# Shaping a nanobody against an XRE family regulator

The starting design is a 119-residue nanobody that lays its CDR loops and part of its framework against a largely helical patch of its target, an XRE family transcriptional regulator from Alphaproteobacteria.

Target sequence: MSRASSIKAAANGRKSRIAPVDFTLFALFLEARRIHRGKSPTRVAKEADVEVDAVFRAARGRDPGLDEFLALCAWIGEEPALFLKKEVRHGQARCL

Starting nanobody: ELQLVESGGGLVQAGGSLTVSCAASGDISGITLLGWSRQAPGKERELVAEIRSDGITSYADTVKGRFTISRDNAKNTLYLQMNSLKPEDTAMYYCAAVQYVDGRLLAHWGQGTQVTVSG

Computed backbone of the complex, before any changes:
Amino acid sequence: MSRASSIKAAANGRKSRIAPVDFTLFALFLEARRIHRGKSPTRVAKEADVEVDAVFRAARGRDPGLDEFLALCAWIGEEPALFLKKEVRHGQARCL
Amino acid sequence: ELQLVESGGGLVQAGGSLTVSCAASGDISGITLLGWSRQAPGKERELVAEIRSDGITSYADTVKGRFTISRDNAKNTLYLQMNSLKPEDTAMYYCAAVQYVDGRLLAHWGQGTQVTVSG
Repeated sequence: MSRASSIKAAANGRKSRIAPVDFTLFALFLEARRIHRGKSPTRVAKEADVEVDAVFRAARGRDPGLDEFLALCAWIGEEPALFLKKEVRHGQARCL
Repeated sequence: ELQLVESGGGLVQAGGSLTVSCAASGDISGITLLGWSRQAPGKERELVAEIRSDGITSYADTVKGRFTISRDNAKNTLYLQMNSLKPEDTAMYYCAAVQYVDGRLLAHWGQGTQVTVSG
């Protein structure tokens, strides 16, 4: 069994597991914390030790990369688990 | 506790315009950021527009030039004016607010209002 096959099978077989990251929620938290702290995106990038492009992607609600996501969670001061999507049950949409 | 209620969604032809509204009530203190996101069936939710407490706005590239976010602080109401609508704008539109309370950030969403663009 190849490593590529195992990765593909694991991804396909992971029903009712942790949902993917909610990058819209992440963007809202990142931008709100940045505004509160009075920091530019460039300063955030320096403090979190990530490329500034990753900060811009995250702020737009796009995937910044896994390592970057984790570093930005630390910069925001929130656990990564906060940003995981809730499991969708019986076709219901997630609401806060 | 902060509550958000969207309204104004509906069916509109491509090229048309529509304004959706979001009324905020309850504990509205500490709101740092307001915005609109949307989710089409089978797709990921995406940011559409944001407005900061100081009035600075930002938009997704896909809506820039067509959509305008604004707020009426006296009515605690957020608006999204949507012009030149396209079928790909069809989605459930959610109002979002981020509060800063006791050193923590809290996110709120309403239940959404459906916008359907035909043609």

Residues are numbered sequentially along each chain, not by an antibody scheme. All structures and binding changes here come from a computational model judging predicted interfaces, and none is measured.

One target helix presents L25, L28, F29, A32, I35 and H36. The binder covers this mostly nonpolar stripe with T32 and L33 from CDR1, V98, Y100, L105 and A107 from CDR3, and framework W109. Binder R52, in CDR2, reaches target I35. Elsewhere, binder R45 and L47 rest on target T24, and binder E44 forms a salt bridge with target K85.

## CDR3 and CDR1 along the helix

The first round pairs L34A with L105Y. Binder L34 has no steady contact with the target, while L105 lies against target F29, A32 and R33. Is predicted binding better after these edits, or not? Not. It's worse, so the starting design remains the parent sequence, the one that further edits build on. The pose shifts, and binder A34 still makes no steady contact. Y105 adds a hydrogen bond to target H36, but an extra contact need not improve the whole interface.

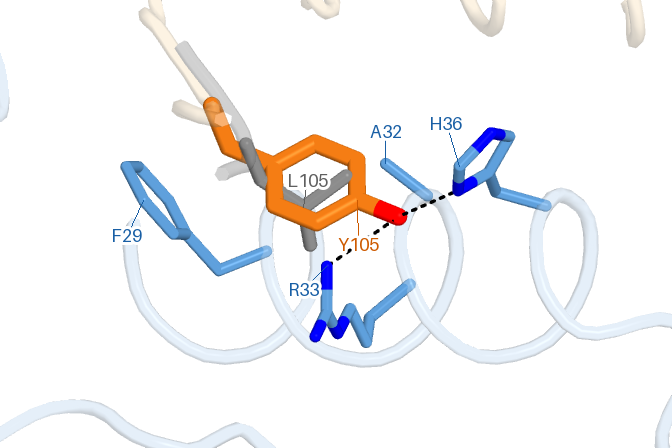
Binder L105Y beside target F29, A32, R33 and H36, with the old side chain gray, the new one orange and target residues blue. In every panel, a dashed line is a polar contact in that particular model; the text goes by what most predictions agree on, which may be fewer bonds.

Next comes L105Y alone, replacing the same leucine over target F29, A32 and R33. Is this a worse binder than the parent sequence? Yes, it is predicted to bind far worse. The model cannot place it confidently, which suggests that the aromatic ring fits poorly where leucine sat.

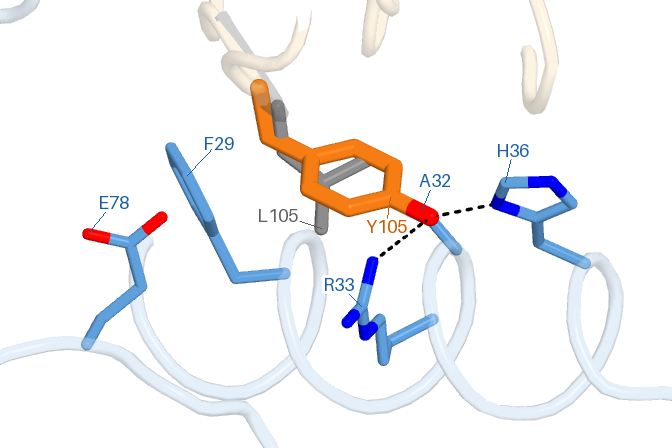
Binder L105Y with target F29, A32, R33 and H36.

L33Y and V98T alter two binder residues that touch target L28, with V98 also meeting target A32. Does this variant show enhanced affinity? No, predicted affinity is greatly diminished, and no reliable pose emerges. Added bulk at 33 or a hydroxyl at 98 could disturb the nonpolar packing, but their effects cannot be separated.

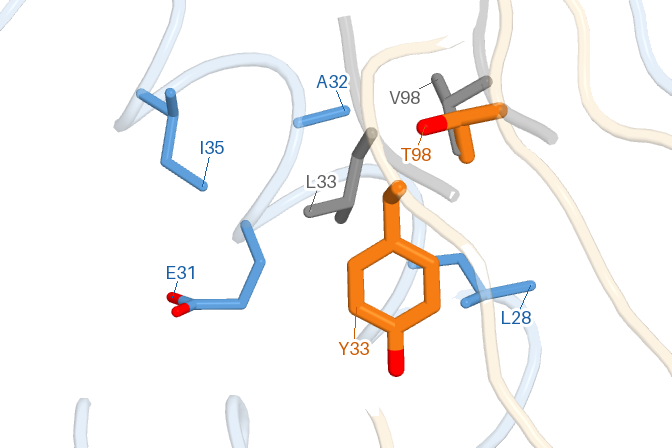
Binder L33Y and V98T with target L28, E31, A32 and I35.

L105Y now comes with A107L, enlarging two binder side chains that rest on target F29. Is binding better, or not? Not. It's predicted to be far worse, with no trustworthy pose. L105Y does this by itself, so the round says little about leucine at 107.

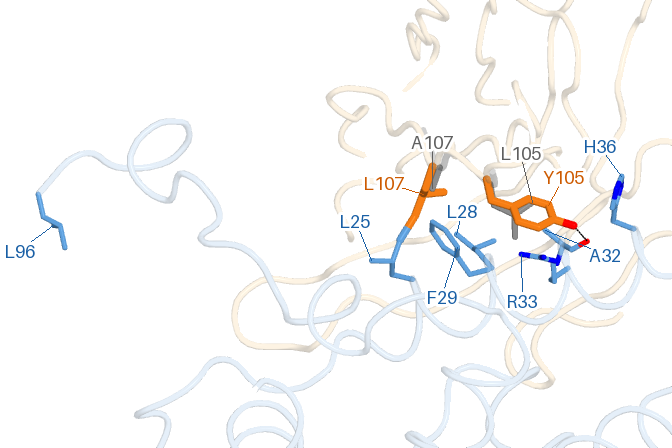
Binder L105Y and A107L with target L25, L28, F29, A32 and R33.

L105Q and A107F change the same two neighbors of target F29. Does this nanobody bind worse than the parent sequence? Yes, in the model it does. In a shifted pose, binder Q105 hydrogen-bonds to the backbone of target F29 and R33, binder F107 covers target L25, L28 and F29, and binder L33 picks up target A32. Burying a polar amide or accommodating the ring may cost more than these contacts return.

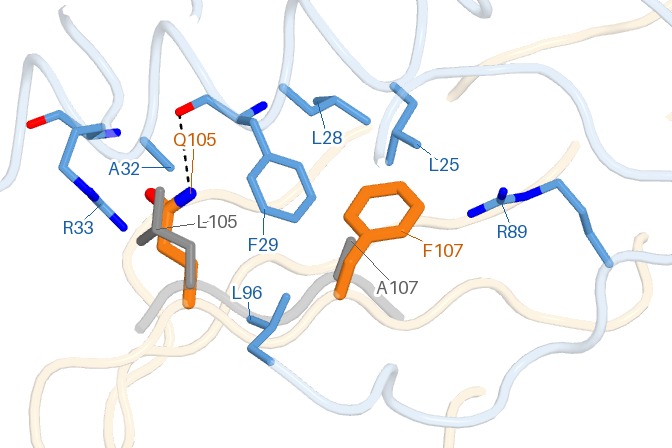
Binder L105Q and A107F with target L25, L28, F29, A32 and R33.

L105V shortens the binder leucine that spans target F29, A32 and R33. Is affinity enhanced? No, computed affinity is sharply diminished, and the pose becomes uncertain. Valine is nonpolar too, so leucine's reach and shape probably matter here.

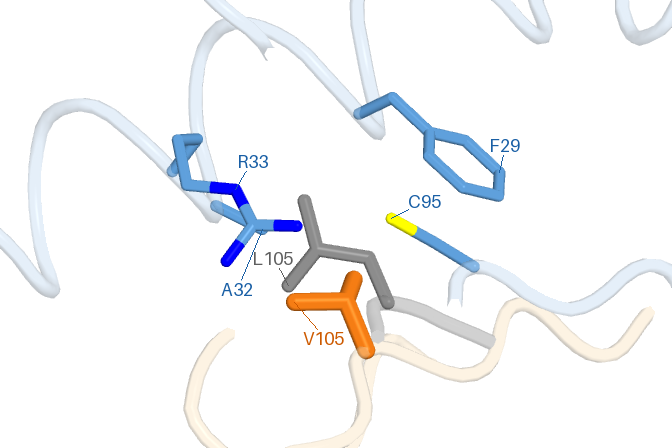
Binder L105V with target F29, A32 and R33.

In CDR1, T32F puts a ring in place of the threonine touching target A32 and I35. Is binding better after this edit, or not? Not. The prediction is far worse, and the model finds no convincing placement. Phenylalanine may be too bulky this close to the helix.

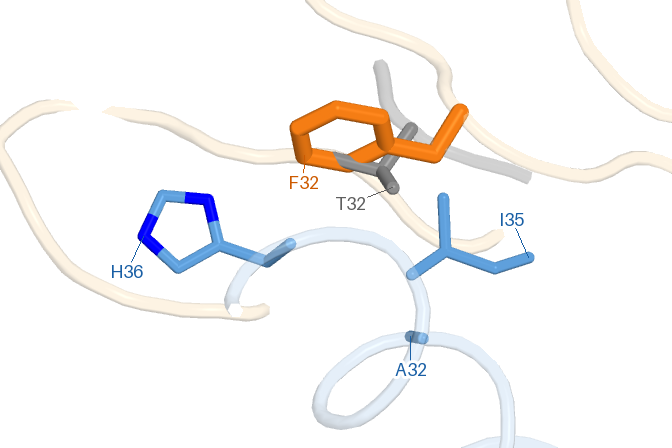
Binder T32F with target A32, I35 and H36.

Y100W replaces the binder tyrosine that leans on target H36 and hydrogen-bonds to it. Is the result a worse binder? Yes, it is expected to bind worse. W100 touches target R33 and H36, but the hydrogen bond disappears and the pose moves. The larger ring may not fit the original arrangement.

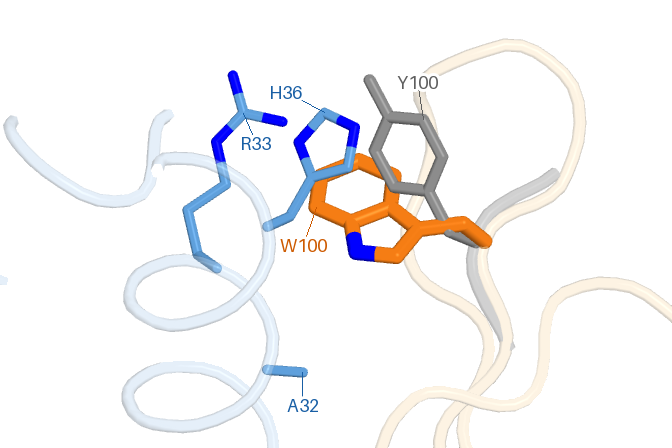
Binder Y100W with target A32, R33 and H36.

A107F and H108W enlarge adjacent CDR3 residues. Binder A107 touches target F29, while H108 has no consistent partner. Does this variant show enhanced affinity? No, modelled affinity is diminished. Binder F107 reaches target L25, L28, F29 and A93, and binder W108 only grazes target Q92. The pose shifts, perhaps to make room for the rings.

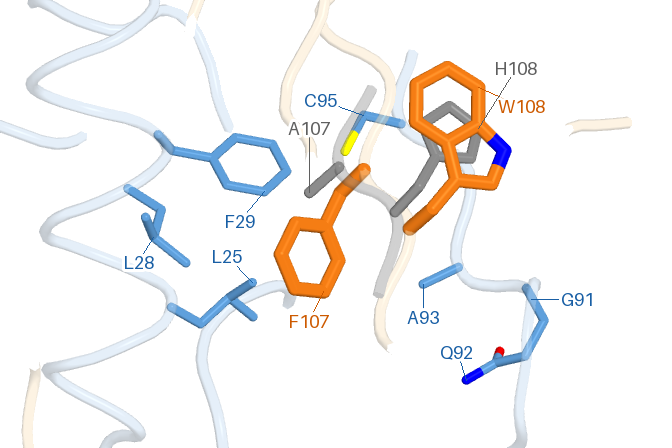
Binder A107F and H108W with target L25, L28, F29, Q92 and A93.

## CDR2 and CDR1 around target I35

R52Q changes a binder arginine that lies against target I35, close to the positively charged target R34. Is predicted binding better, or not? Better, yes, and this becomes the parent sequence. The pose adjusts, and binder Q52 keeps the I35 contact. Relief of repulsion between the arginines is the likely reason.

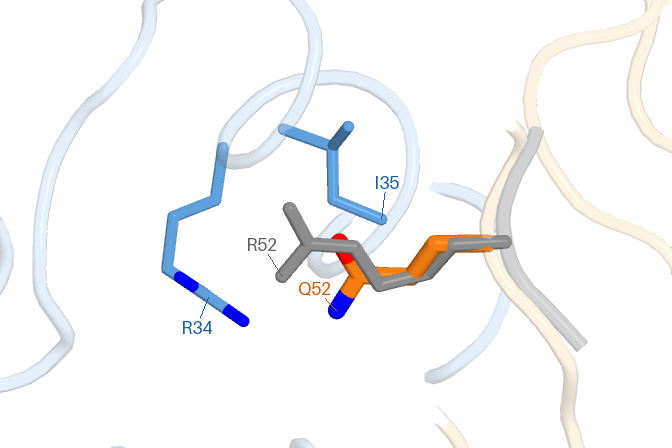
Binder R52Q with target R34 and I35.

T32I and Q52S follow. Binder T32 touches target A32 and I35, and binder Q52 also meets I35. Is this a worse binder than the parent sequence? No, it is predicted to bind far better, and both edits are carried forward. Binder I32 keeps threonine's partners, S52 only brushes target I35, and binder Y100 loses the hydrogen bonds it made to target R33 and H36 in the parent sequence. Isoleucine plausibly suits this nonpolar spot better, although the smaller serine may also contribute.

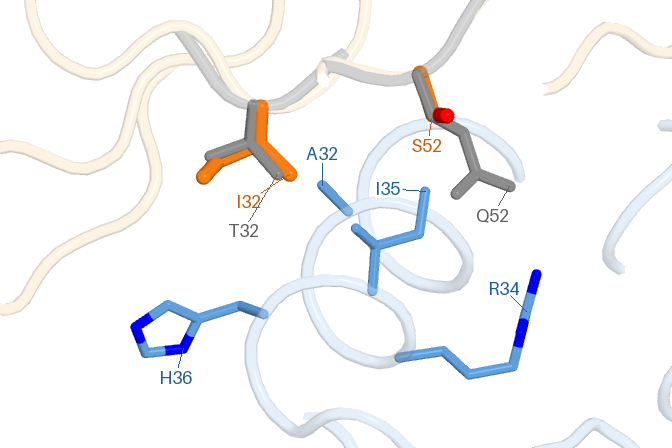
Binder T32I and Q52S with target A32, R34, I35 and H36.

## The stripe from target L28 to H36

V98L lengthens the binder side chain sitting on target L28 and A32. Is affinity enhanced over the parent sequence? No, predicted affinity is greatly diminished. L98 keeps both partners and adds target F29, so the contacts alone do not explain the loss.

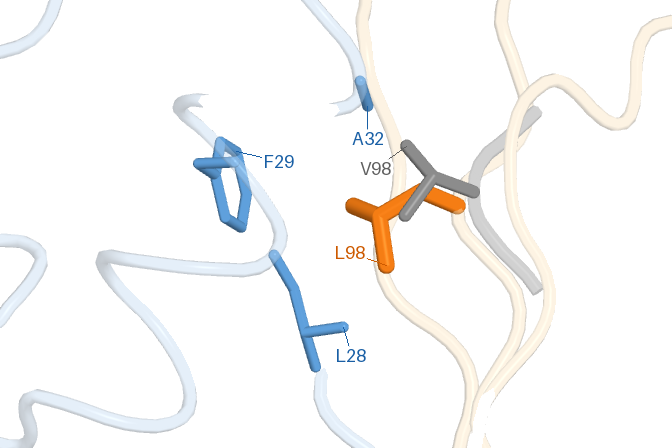
Binder V98L with target L28, F29 and A32.

Y100F removes the hydroxyl from the binder ring resting on target H36. Is binding better, or not? Not better; the prediction is about unchanged, and the parent sequence keeps tyrosine. F100 still meets target H36, and binder S52 settles against target I35. The hydroxyl appears dispensable now that it makes no hydrogen bond to the target.

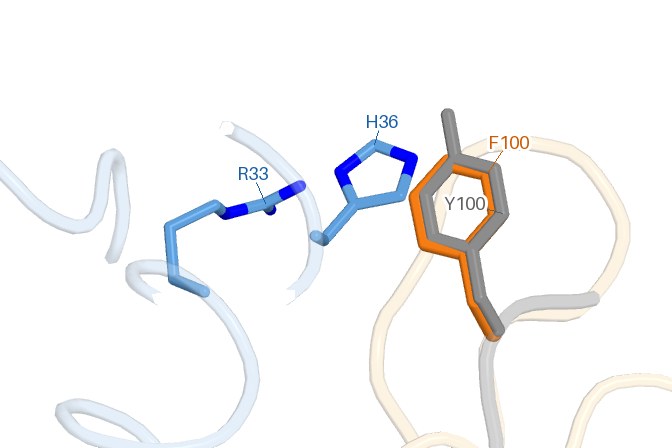
Binder Y100F with target R33 and H36.

I32L and V98M arrive together. Binder I32 contacts target A32 and I35, and binder V98 contacts target L28 and A32. Does this nanobody bind worse than the parent sequence? No, it is computed to bind better, and both edits stay. Binder L32 extends to target H36, M98 adds target F29, and binder L33 and S52 gain packing against target I35. Unbranched, flexible methionine may fit at 98 where leucine does not, but neither edit can take the credit alone.

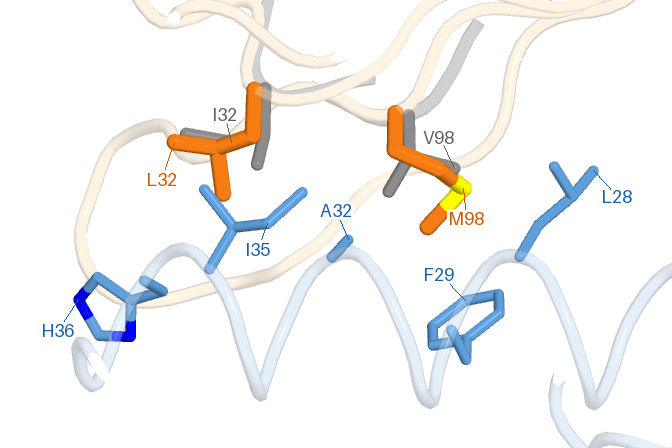
Binder I32L and V98M with target L28, F29, A32, I35 and H36.

L33F and L105I replace two binder leucines. L33 now lies on target L28, E31 and I35, and L105 on target F29, A32 and R33. Does the variant show enhanced affinity? No, expected affinity is much diminished. Binder F33 adds target A32, I105 keeps the same partners, and binder S52 loses target I35. Crowding by the ring or isoleucine's different branching could be responsible.

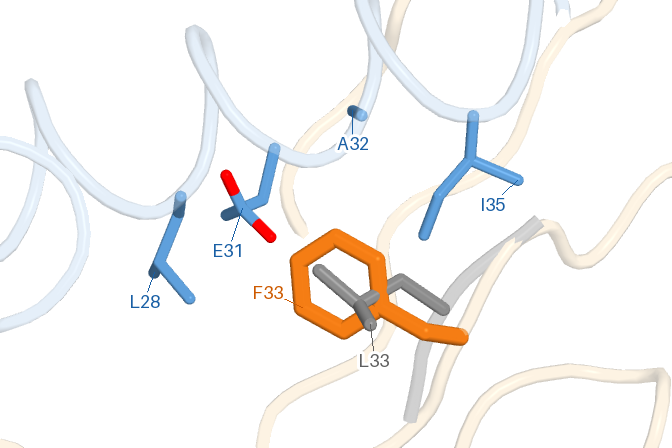
Binder L33F with target L28, E31, A32 and I35.

L32E and M98I change the binder leucine over target A32, I35 and H36 and the methionine over target L28, F29 and A32. Is binding better, or not? Not. It's predicted to be far worse. Binder E32 retains only target H36, I98 keeps methionine's partners, and binder L33 trades target I35 for A32. A charge on this nonpolar patch is a likely cause, though branching at 98 may also hurt.

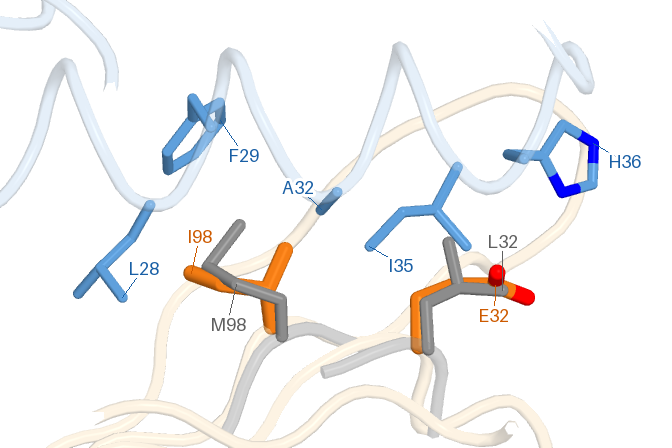
Binder M98I and L32E with target L28, F29, A32, I35 and H36.

## The whole interface

The best design is the parent sequence produced by I32L and V98M. It differs from the start by T32L, R52S and V98M, is predicted to bind far better, and has a confidently modelled interface.

Final nanobody: ELQLVESGGGLVQAGGSLTVSCAASGDISGILLLGWSRQAPGKERELVAEISSDGITSYADTVKGRFTISRDNAKNTLYLQMNSLKPEDTAMYYCAAMQYVDGRLLAHWGQGTQVTVSG

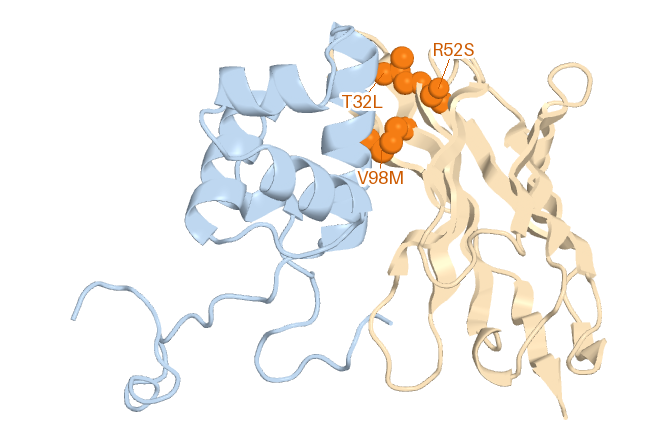
The final complex, with the target pale blue, the binder pale orange and side chains that differ from the start as orange spheres.

The predictions favor closely fitted nonpolar side chains over target L28, F29, A32 and I35. On the binder, that means leucine or isoleucine at 32, leucines at 33 and 105, and valine at 98 or methionine paired with L32. They also favor an uncharged residue at binder 52, near target R34, and tyrosine or phenylalanine at binder 100, against target H36. Binder 107 stays a small alanine, although larger residues appear there only alongside other edits.

The unedited framework supports this patch. Binder E44 and R45 form salt bridges with target K85 and D22, respectively, and binder L47 and W109 rest on target L28.

The predictions argue against arginine at binder 52, phenylalanine and probably a negative charge at 32, leucine at 98, tryptophan at 100, and replacing L105. Larger aromatic rings fare poorly wherever they are tried, even when they add contacts, so this helix appears to reward matching shape more than added bulk.